# Side-chain swaps in a nanobody against a Flavobacteriales GTP-binding protein

The target was a GTP-binding protein from Flavobacteriales.

Target sequence: MENHTLTHEFPEYEVKIRNLKAADESFKKLYVNYEEVNALIAHYEDGGENHTTDEHLTDLRRKRVHLKDDIYAFLNQH

Starting nanobody, numbered sequentially: QVQLVETGGGLVQPGGSLRLSCTASGFTYRSALEYWVRQAPGKGLEWLSGIFASGDLKSYARSVKGRFTISRDNAKNTLYLQMNSLQPDDTAVYFCVKHTFPPGTSRLIPYWGQGTQVTVSS

The predicted pose of the binder on its target:
């Protein structure tokens, strides 16, 4: 599975991400939501016993993109 | 103890409506994503709808879009599914699902309710 951690997606913002996650509740919410969506996608893409529908995976991937865009906007304003 | 309790199921005629509720108790933290899924007799699980606890990013499977509405009441820690225009193919056991992410682990822990039966029949 491709690495979708925020530090891989935004390597130039690594320090800022760490600082905002600790200091800003709105950013922390975005970060936690992004991490949860990533974990769910990885869970269902691994195959295993708990497959889901293609619709569900597509929805999770759309949520990931949406959260990534929101995080990027936050990083450029702070 | 952690509990998810679904209520609101029942027998309804085609075209009818039901509102399902899922009340959570005993959780030490809220999940960020919550879902409704269903299982018809002899069939696999079908994801229907999901919502973030913030109320953002509501989404629906094509089979229910426009007929079902997901919502939350954070004060009551309750997830809802409003189901309108019900058809016989909607007959199933409906479950709410919450996942938790314990600190210091990438392990996803699913919690399921007992399920509530919805039967759509003339």
């Amino acid at each position: 599975m491709e690495n979708h951690t925020l530090t891989h997606e935004f390597p130039e913002y690594e320090v800022k991400i760490r600082n905002l996650k600790a200091a800003d509740e709105s950013f922390k919410k975005l970060y936690v939501n992004y991490e949860e969506v990533n974990a769910l996608i990885a869970h269902y893409e691994d195959g295993g016993e708990n497959h889901t529908t293609d619709e569900h995976l597509t929805d999770l991937r759309r949520k990931r993109v949406h959260l990534k865009d929101d995080i990027y906007a936050f990083l450029n304003q702070h | 103890q952690v509990q998810l309790v679904e209520t609101g199921g029942g027998l309804v005629q085609p075209g009818g409506s039901l509102r399902l509720s899922c009340t959570a108790s005993g959780f030490t933290y809220r999940s960020a994503l919550e879902y409704w899924v269903r299982q018809a007799p002899g069939k696999g699980l079908e994801w229907l709808s999901g919502i973030f606890a913030s109320g953002d990013l509501k989404s629906y499977a094509r089979s229910v879009k426009g007929r079902f509405t997901i919502s939350r009441d954070n004060a009551k820690n309750t997830l809802y599914l409003q189901m309108n225009s019900l058809q016989p193919d909607d007959t199933a056991v409906y479950f709410c699902v919450k996942h938790t992410f314990p600190p210091g682990t990438s392990r996803l822990i699913p919690y399921w309710g007992q399920g509530t039966q919805v039967t759509v029949s003339s």

Every structure and binding effect described here was predicted, and none was measured.

## Phenylalanine 52 to arginine

Against the parent sequence, here the starting nanobody, this variant was predicted to bind far more weakly. Phe52 had rested against target Asn33, Val37, Lys63 and Leu67. The variant could not be placed reliably, but a positive charge plausibly suited this partly greasy, lysine-flanked patch poorly.

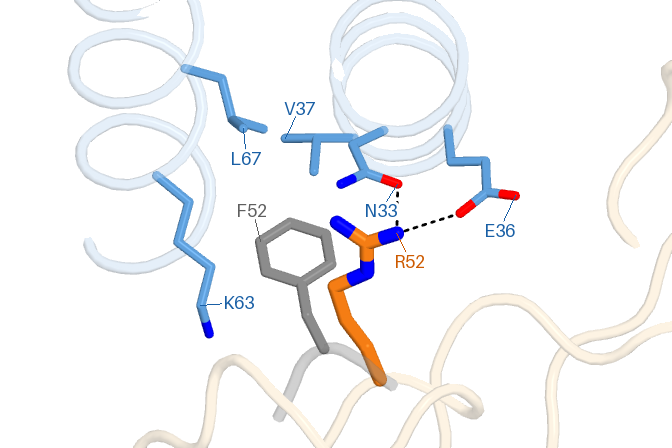
Phenylalanine 52 (gray) to arginine (orange), with target Asn33, Glu36, Val37, Lys63 and Leu67 (blue). Here and below, any dashes link polar atoms that lie close in one sampled model; only those that persist from model to model count as bonds in the text.

## Serine 31 to threonine

Predicted binding after this swap was on par with that of the parent sequence. Either side chain only grazed target Glu36, so the extra methyl group apparently had little to do. Ser31 stayed.

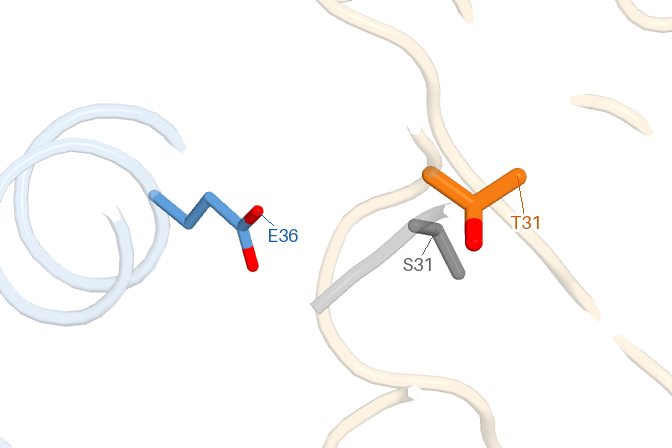
Serine 31 to threonine, with target Glu36.

## Tyrosine 35 to leucine, serine 59 to aspartate, leucine 108 to glutamine

Per the model, these swaps probably impaired recognition. Tyr35 had touched target His56, Ser59 had hydrogen-bonded to target Asp59 and Lys63, and Leu108 had covered target Ala39 and Leu40. Repulsion between aspartates or lost nonpolar packing might explain the setback, but no trustworthy structure emerged. All were discarded.

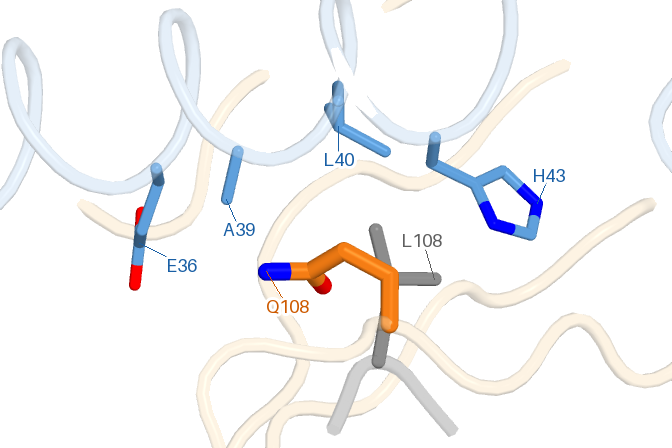
Leucine 108 to glutamine, with target Glu36, Ala39, Leu40 and His43.

## Alanine 53 to serine

According to the prediction, this variant bound better than the parent sequence. Ala53, in the binding loop CDR2, had lacked a steady partner. Ser53 hydrogen-bonded to target Glu36 through both backbone and side chain, a hydroxyl being a natural donor to a carboxylate. Nearby, binder Ser54 gained a hydrogen bond to target Asn33, while Leu57 lost its backbone bond to target Lys63. Ser53 was kept.

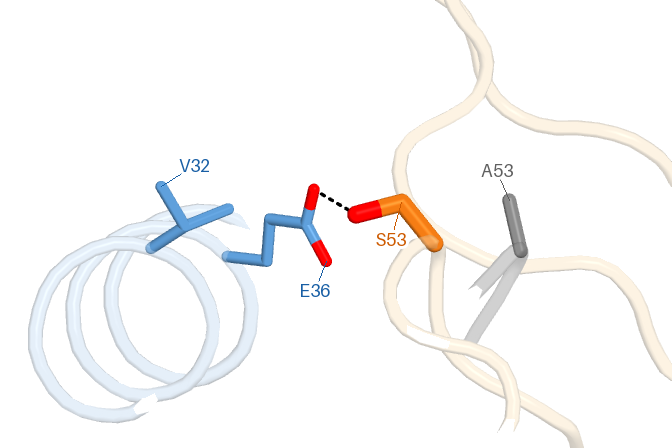
Alanine 53 to serine, with the old binder overlaid on the new pose beside target Val32 and Glu36.

## Leucine 57 to tryptophan

Set beside the updated parent sequence, this variant had far weaker computed binding. Leu57, also in CDR2, had lain against target Asn33 and Lys63. The bulky indole may not have fitted, although there was no dependable pose to confirm that. Leucine stayed.

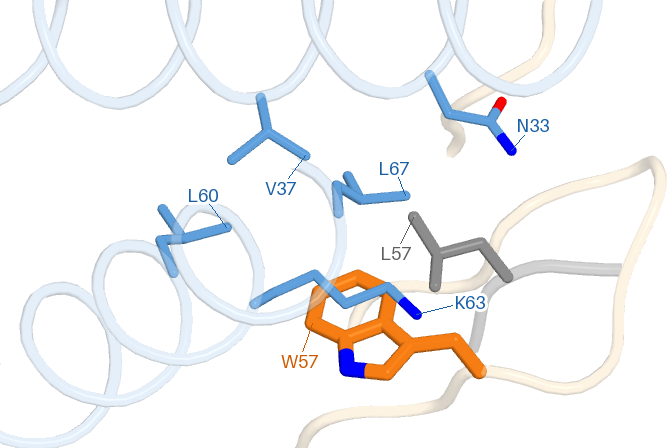
Leucine 57 to tryptophan, with target Asn33, Val37, Leu60, Lys63 and Leu67.

## Leucine 33 to proline, tyrosine 35 to methionine, histidine 99 to phenylalanine

Modelled binding after these swaps was better than that of the parent sequence. In CDR1, Pro33 kept leucine's contact with target Leu40 and added Glu36, while Met35 traded tyrosine's contacts with target Tyr44 and His56 for Leu40. In CDR3, Phe99 lost histidine's hydrogen bond to target Tyr44 but still covered Leu40 and His43. The binder's framework also picked up target His51.

A more hydrophobic surround for target Leu40 may have helped, though no single swap could be credited. All three were carried forward.

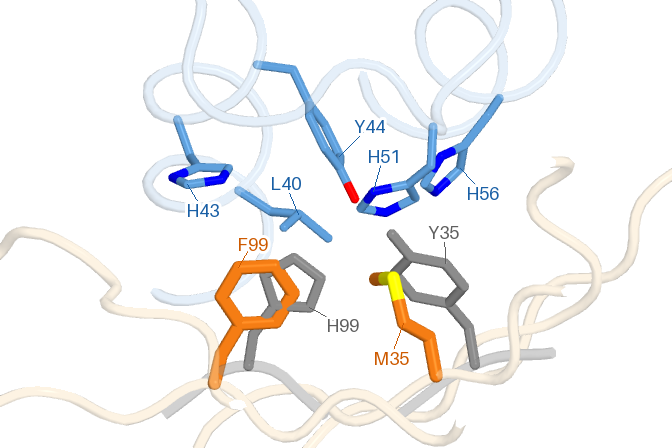
Histidine 99 to phenylalanine and tyrosine 35 to methionine, with target Leu40, His43, Tyr44, His51 and His56.

## Serine 54 to threonine

The model suggested that this swap probably enhanced recognition. Ser54 had touched target Lys29 and hydrogen-bonded to Asn33. Thr54 did the same and also nestled against target Val32 and Asn33, so its methyl group seemingly added packing without sacrificing the hydroxyl. Binder Asp56 exchanged a salt bridge with target Lys29 for a hydrogen bond to Asn33. Thr54 joined the parent sequence.

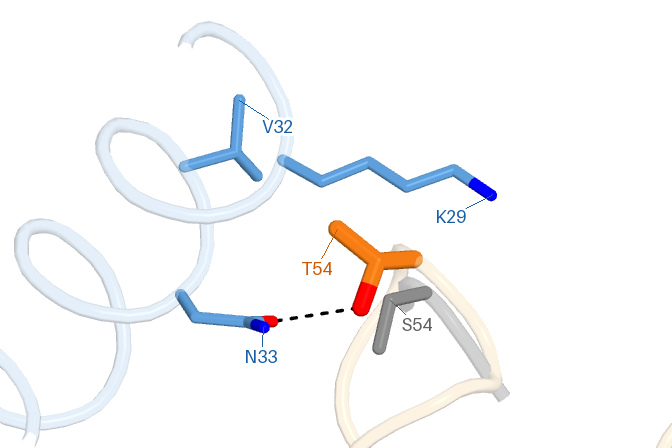
Serine 54 to threonine, with target Lys29, Val32 and Asn33.

## Threonine 54 to tyrosine, lysine 58 to tyrosine, phenylalanine 101 to arginine

In the prediction, this variant bound much like the parent sequence. Tyr54 still touched target Lys29 and Val32 but hydrogen-bonded to Glu25 instead of Asn33. Arg101 replaced phenylalanine's packing against target Glu36 and Ala39 with a salt bridge to Glu35. Binder position 58 only brushed target Lys63 either way. Gains and losses may have cancelled, and nothing was kept.

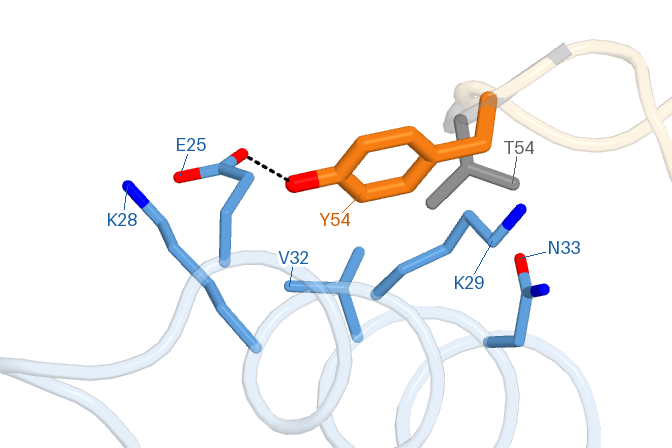
Threonine 54 to tyrosine, with target Glu25, Lys28, Lys29, Val32 and Asn33.

## Leucine 57 to threonine

Compared with the parent sequence, this variant was expected to bind more weakly. Thr57 still met target Lys63, but a hydrogen bond to Asn33 replaced leucine's packing there. Together with the tryptophan result, this suggested a preference for a medium-sized nonpolar side chain. Leu57 remained.

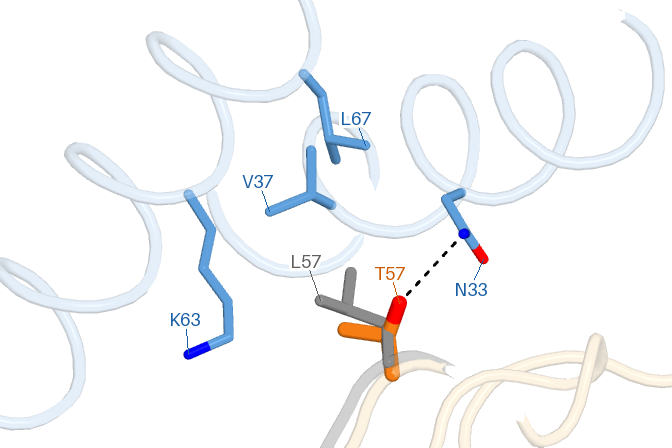
Leucine 57 to threonine, with target Asn33, Val37, Lys63 and Leu67.

## Arginine 30 to leucine, proline 103 to glutamate, serine 106 to arginine

Computed binding after these swaps roughly matched that of the parent sequence. Arg30's salt bridge to target Glu35 vanished, but Arg106 supplied another, perhaps compensating, where serine had merely skimmed target Ala39. Binder position 103 made no lasting contact in either form. None was adopted.

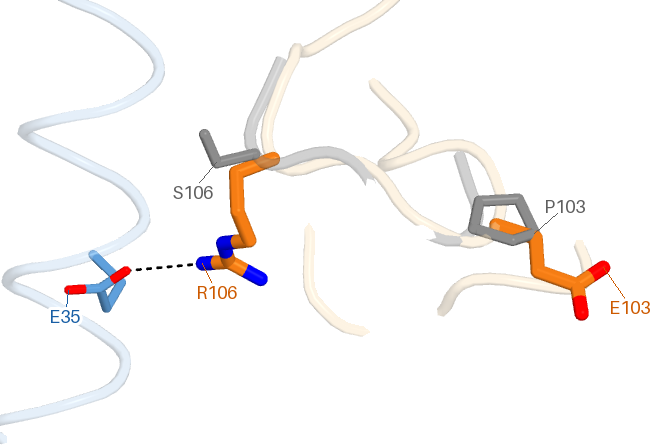
Serine 106 to arginine and proline 103 to glutamate, with target Glu35.

## Alanine 32 to lysine, serine 53 to arginine, lysine 58 to glutamine

Per the model, this combination probably weakened recognition. Arg53 reached target Val32 and kept the backbone bond to Glu36, but lost serine's side-chain bond, a plausible cost. Lys32, like alanine, hardly met target Glu36. Gln58 gained a backbone hydrogen bond to target Lys63, while Arg30 lost its bridge to target Glu35. The parent sequence stood.

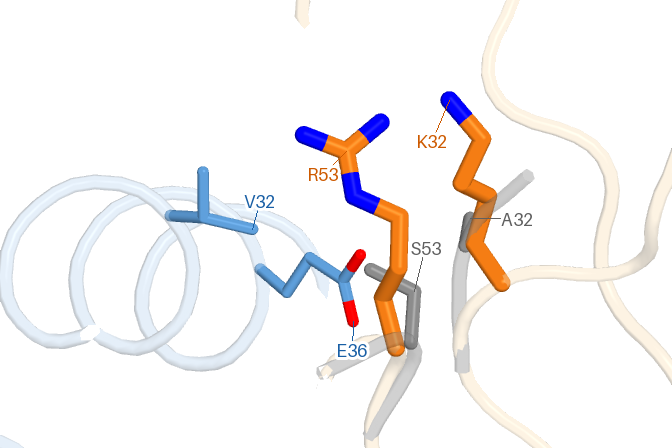
Serine 53 to arginine and alanine 32 to lysine, with target Val32 and Glu36.

## Phenylalanine 52 to leucine, serine 53 to isoleucine, leucine 57 to threonine

According to the prediction, this variant bound far worse than the parent sequence. Leu52 touched target Asn33 but lost phenylalanine's reach to Leu40. Ile53 offered target Glu36 no hydroxyl, and Thr57 lost leucine's contact with target Asn33. Thr57 alone had been less damaging, so the other swaps probably added to the harm. All were dropped.

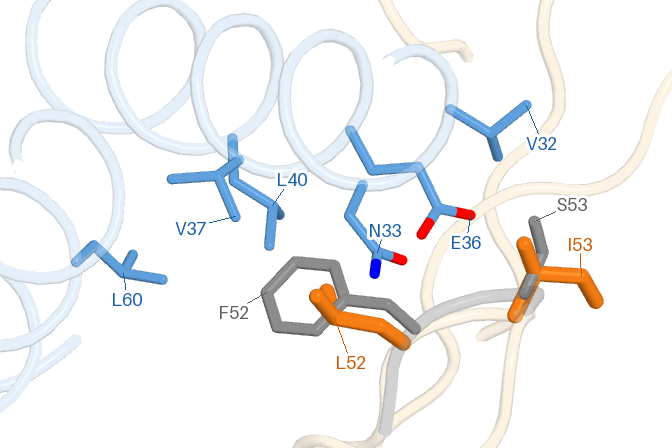
Phenylalanine 52 to leucine and serine 53 to isoleucine, with target Asn33, Glu36, Val37 and Leu40.

## Tyrosine 29 to phenylalanine, proline 103 to glutamate, proline 110 to alanine

Against the parent sequence, this variant was predicted to bind more tightly. Binder positions 29 and 103 had no stable target contact before or after. Ala110 largely gave up proline's packing against target His43, while binder Leu108 gained a backbone hydrogen bond to that histidine. Removing prolines may have let CDR3 settle differently, but the contacts did not clearly explain the gain. All three swaps were kept.

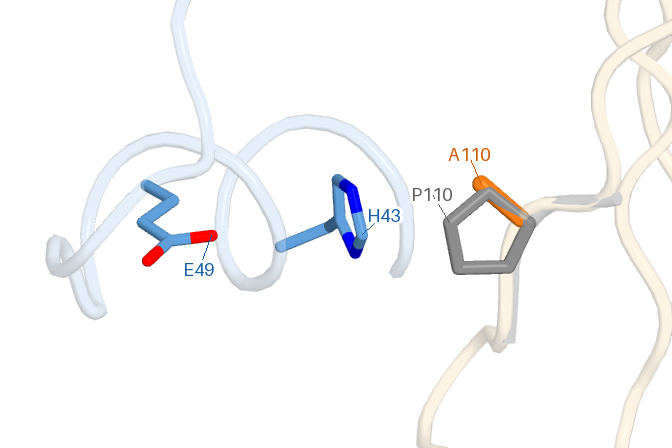
Proline 110 to alanine, with target His43 and Glu49.

## Serine 53 to alanine, threonine 54 to serine, serine 106 to threonine

Predicted binding after these swaps was worse than that of the parent sequence. Ala53 lost the hydroxyl bond to target Glu36, and Ser54 lost threonine's packing against target Val32 and Asn33. Binder position 106 still only grazed target Ala39, so undoing the two earlier gains was the likely cause. The variant was set aside.

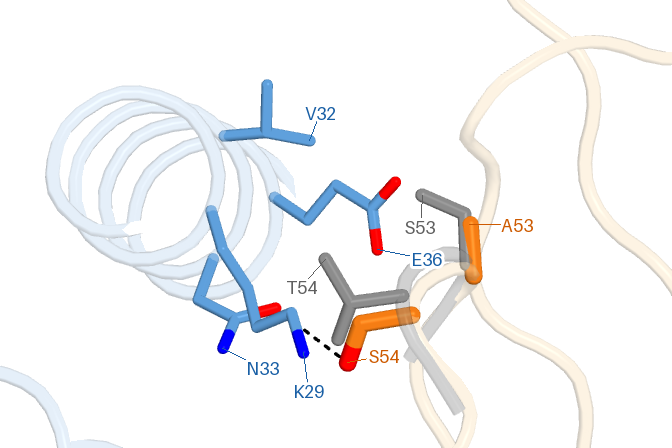
Threonine 54 to serine and serine 53 to alanine, with target Lys29, Val32, Asn33 and Glu36.

## Serine 53 to alanine, aspartate 56 to glutamate, phenylalanine 99 to leucine

The model indicated that these swaps probably impaired recognition severely. Ala53 again lacked the side-chain bond to target Glu36, the longer Glu56 lost aspartate's bond to target Asn33, and Leu99 touched target His43 but no longer Leu40. The separate costs could not be untangled, and none was retained.

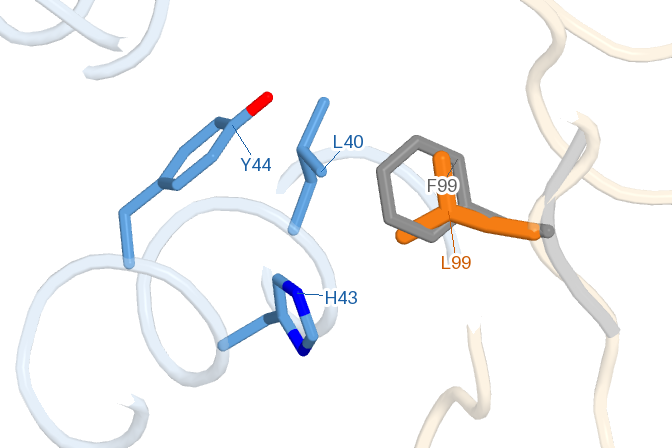
Phenylalanine 99 to leucine, with target Leu40, His43 and Tyr44.

## Aspartate 56 to tryptophan

In the prediction, this variant bound far worse than the parent sequence. Asp56 had hydrogen-bonded to target Asn33, whereas tryptophan made only glancing contact with Asn33 and Lys29. Binder Pro33 also lost target Leu40. This polar spot seemed to prefer a short hydrogen-bond acceptor, and Asp56 stayed.

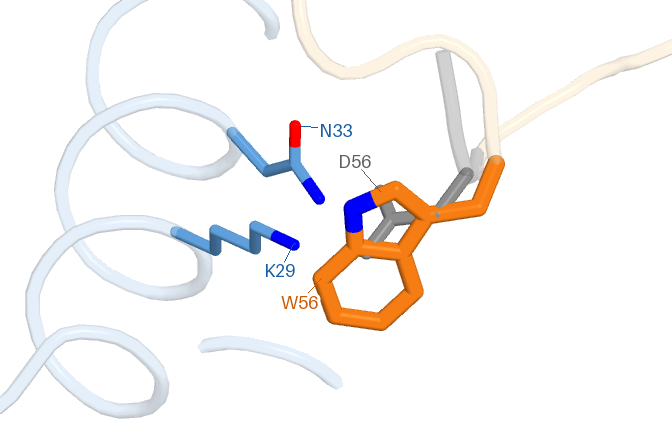
Aspartate 56 to tryptophan, with target Lys29 and Asn33.

## The resulting design

The best design carried Phe29, Pro33, Met35, Ser53, Thr54, Phe99, Glu103 and Ala110. Its interface was modelled with confidence, and its predicted binding was far better than the starting nanobody's.

Final sequence: QVQLVETGGGLVQPGGSLRLSCTASGFTFRSAPEMWVRQAPGKGLEWLSGIFSTGDLKSYARSVKGRFTISRDNAKNTLYLQMNSLQPDDTAVYFCVKFTFPEGTSRLIAYWGQGTQVTVSS

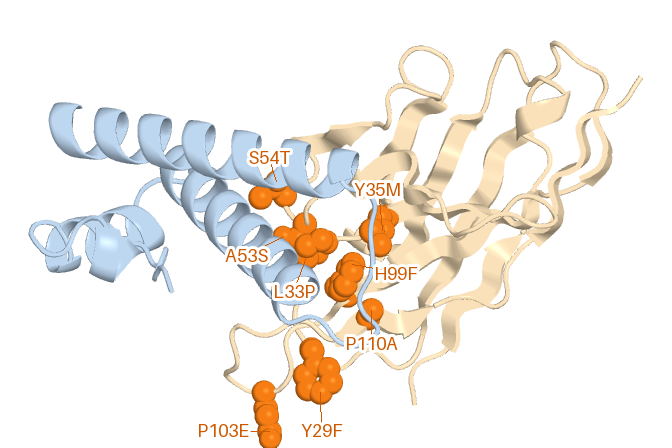
The whole final complex, with the target pale blue, the binder pale orange and side chains that differ from the start as orange spheres.

## What this target wanted from a binder

The predictions most clearly favored a closely fitted CDR2. That meant aromatic Phe52 against target Val37 and Leu40, a small hydroxyl at binder position 53 for target Glu36, and Thr54 for both packing and hydrogen bonding around target Val32 and Asn33. Short, polar Asp56 served target Asn33, and medium-sized, nonpolar Leu57 lay against target Asn33 and Lys63.

On less direct evidence, they also favored hydrophobic cover from binder Pro33, Phe99 and Leu108 around target Leu40. Binder Trp47 and Arg62 met target His56 and Glu55, respectively, but were never varied. Peripheral binder position 31 tolerated a small change, and an arginine could reach target Glu35 from several places.

The predictions argued against arginine at binder position 52, tryptophan at 56 or 57, threonine at 57, and any loss of the hydroxyl at 53.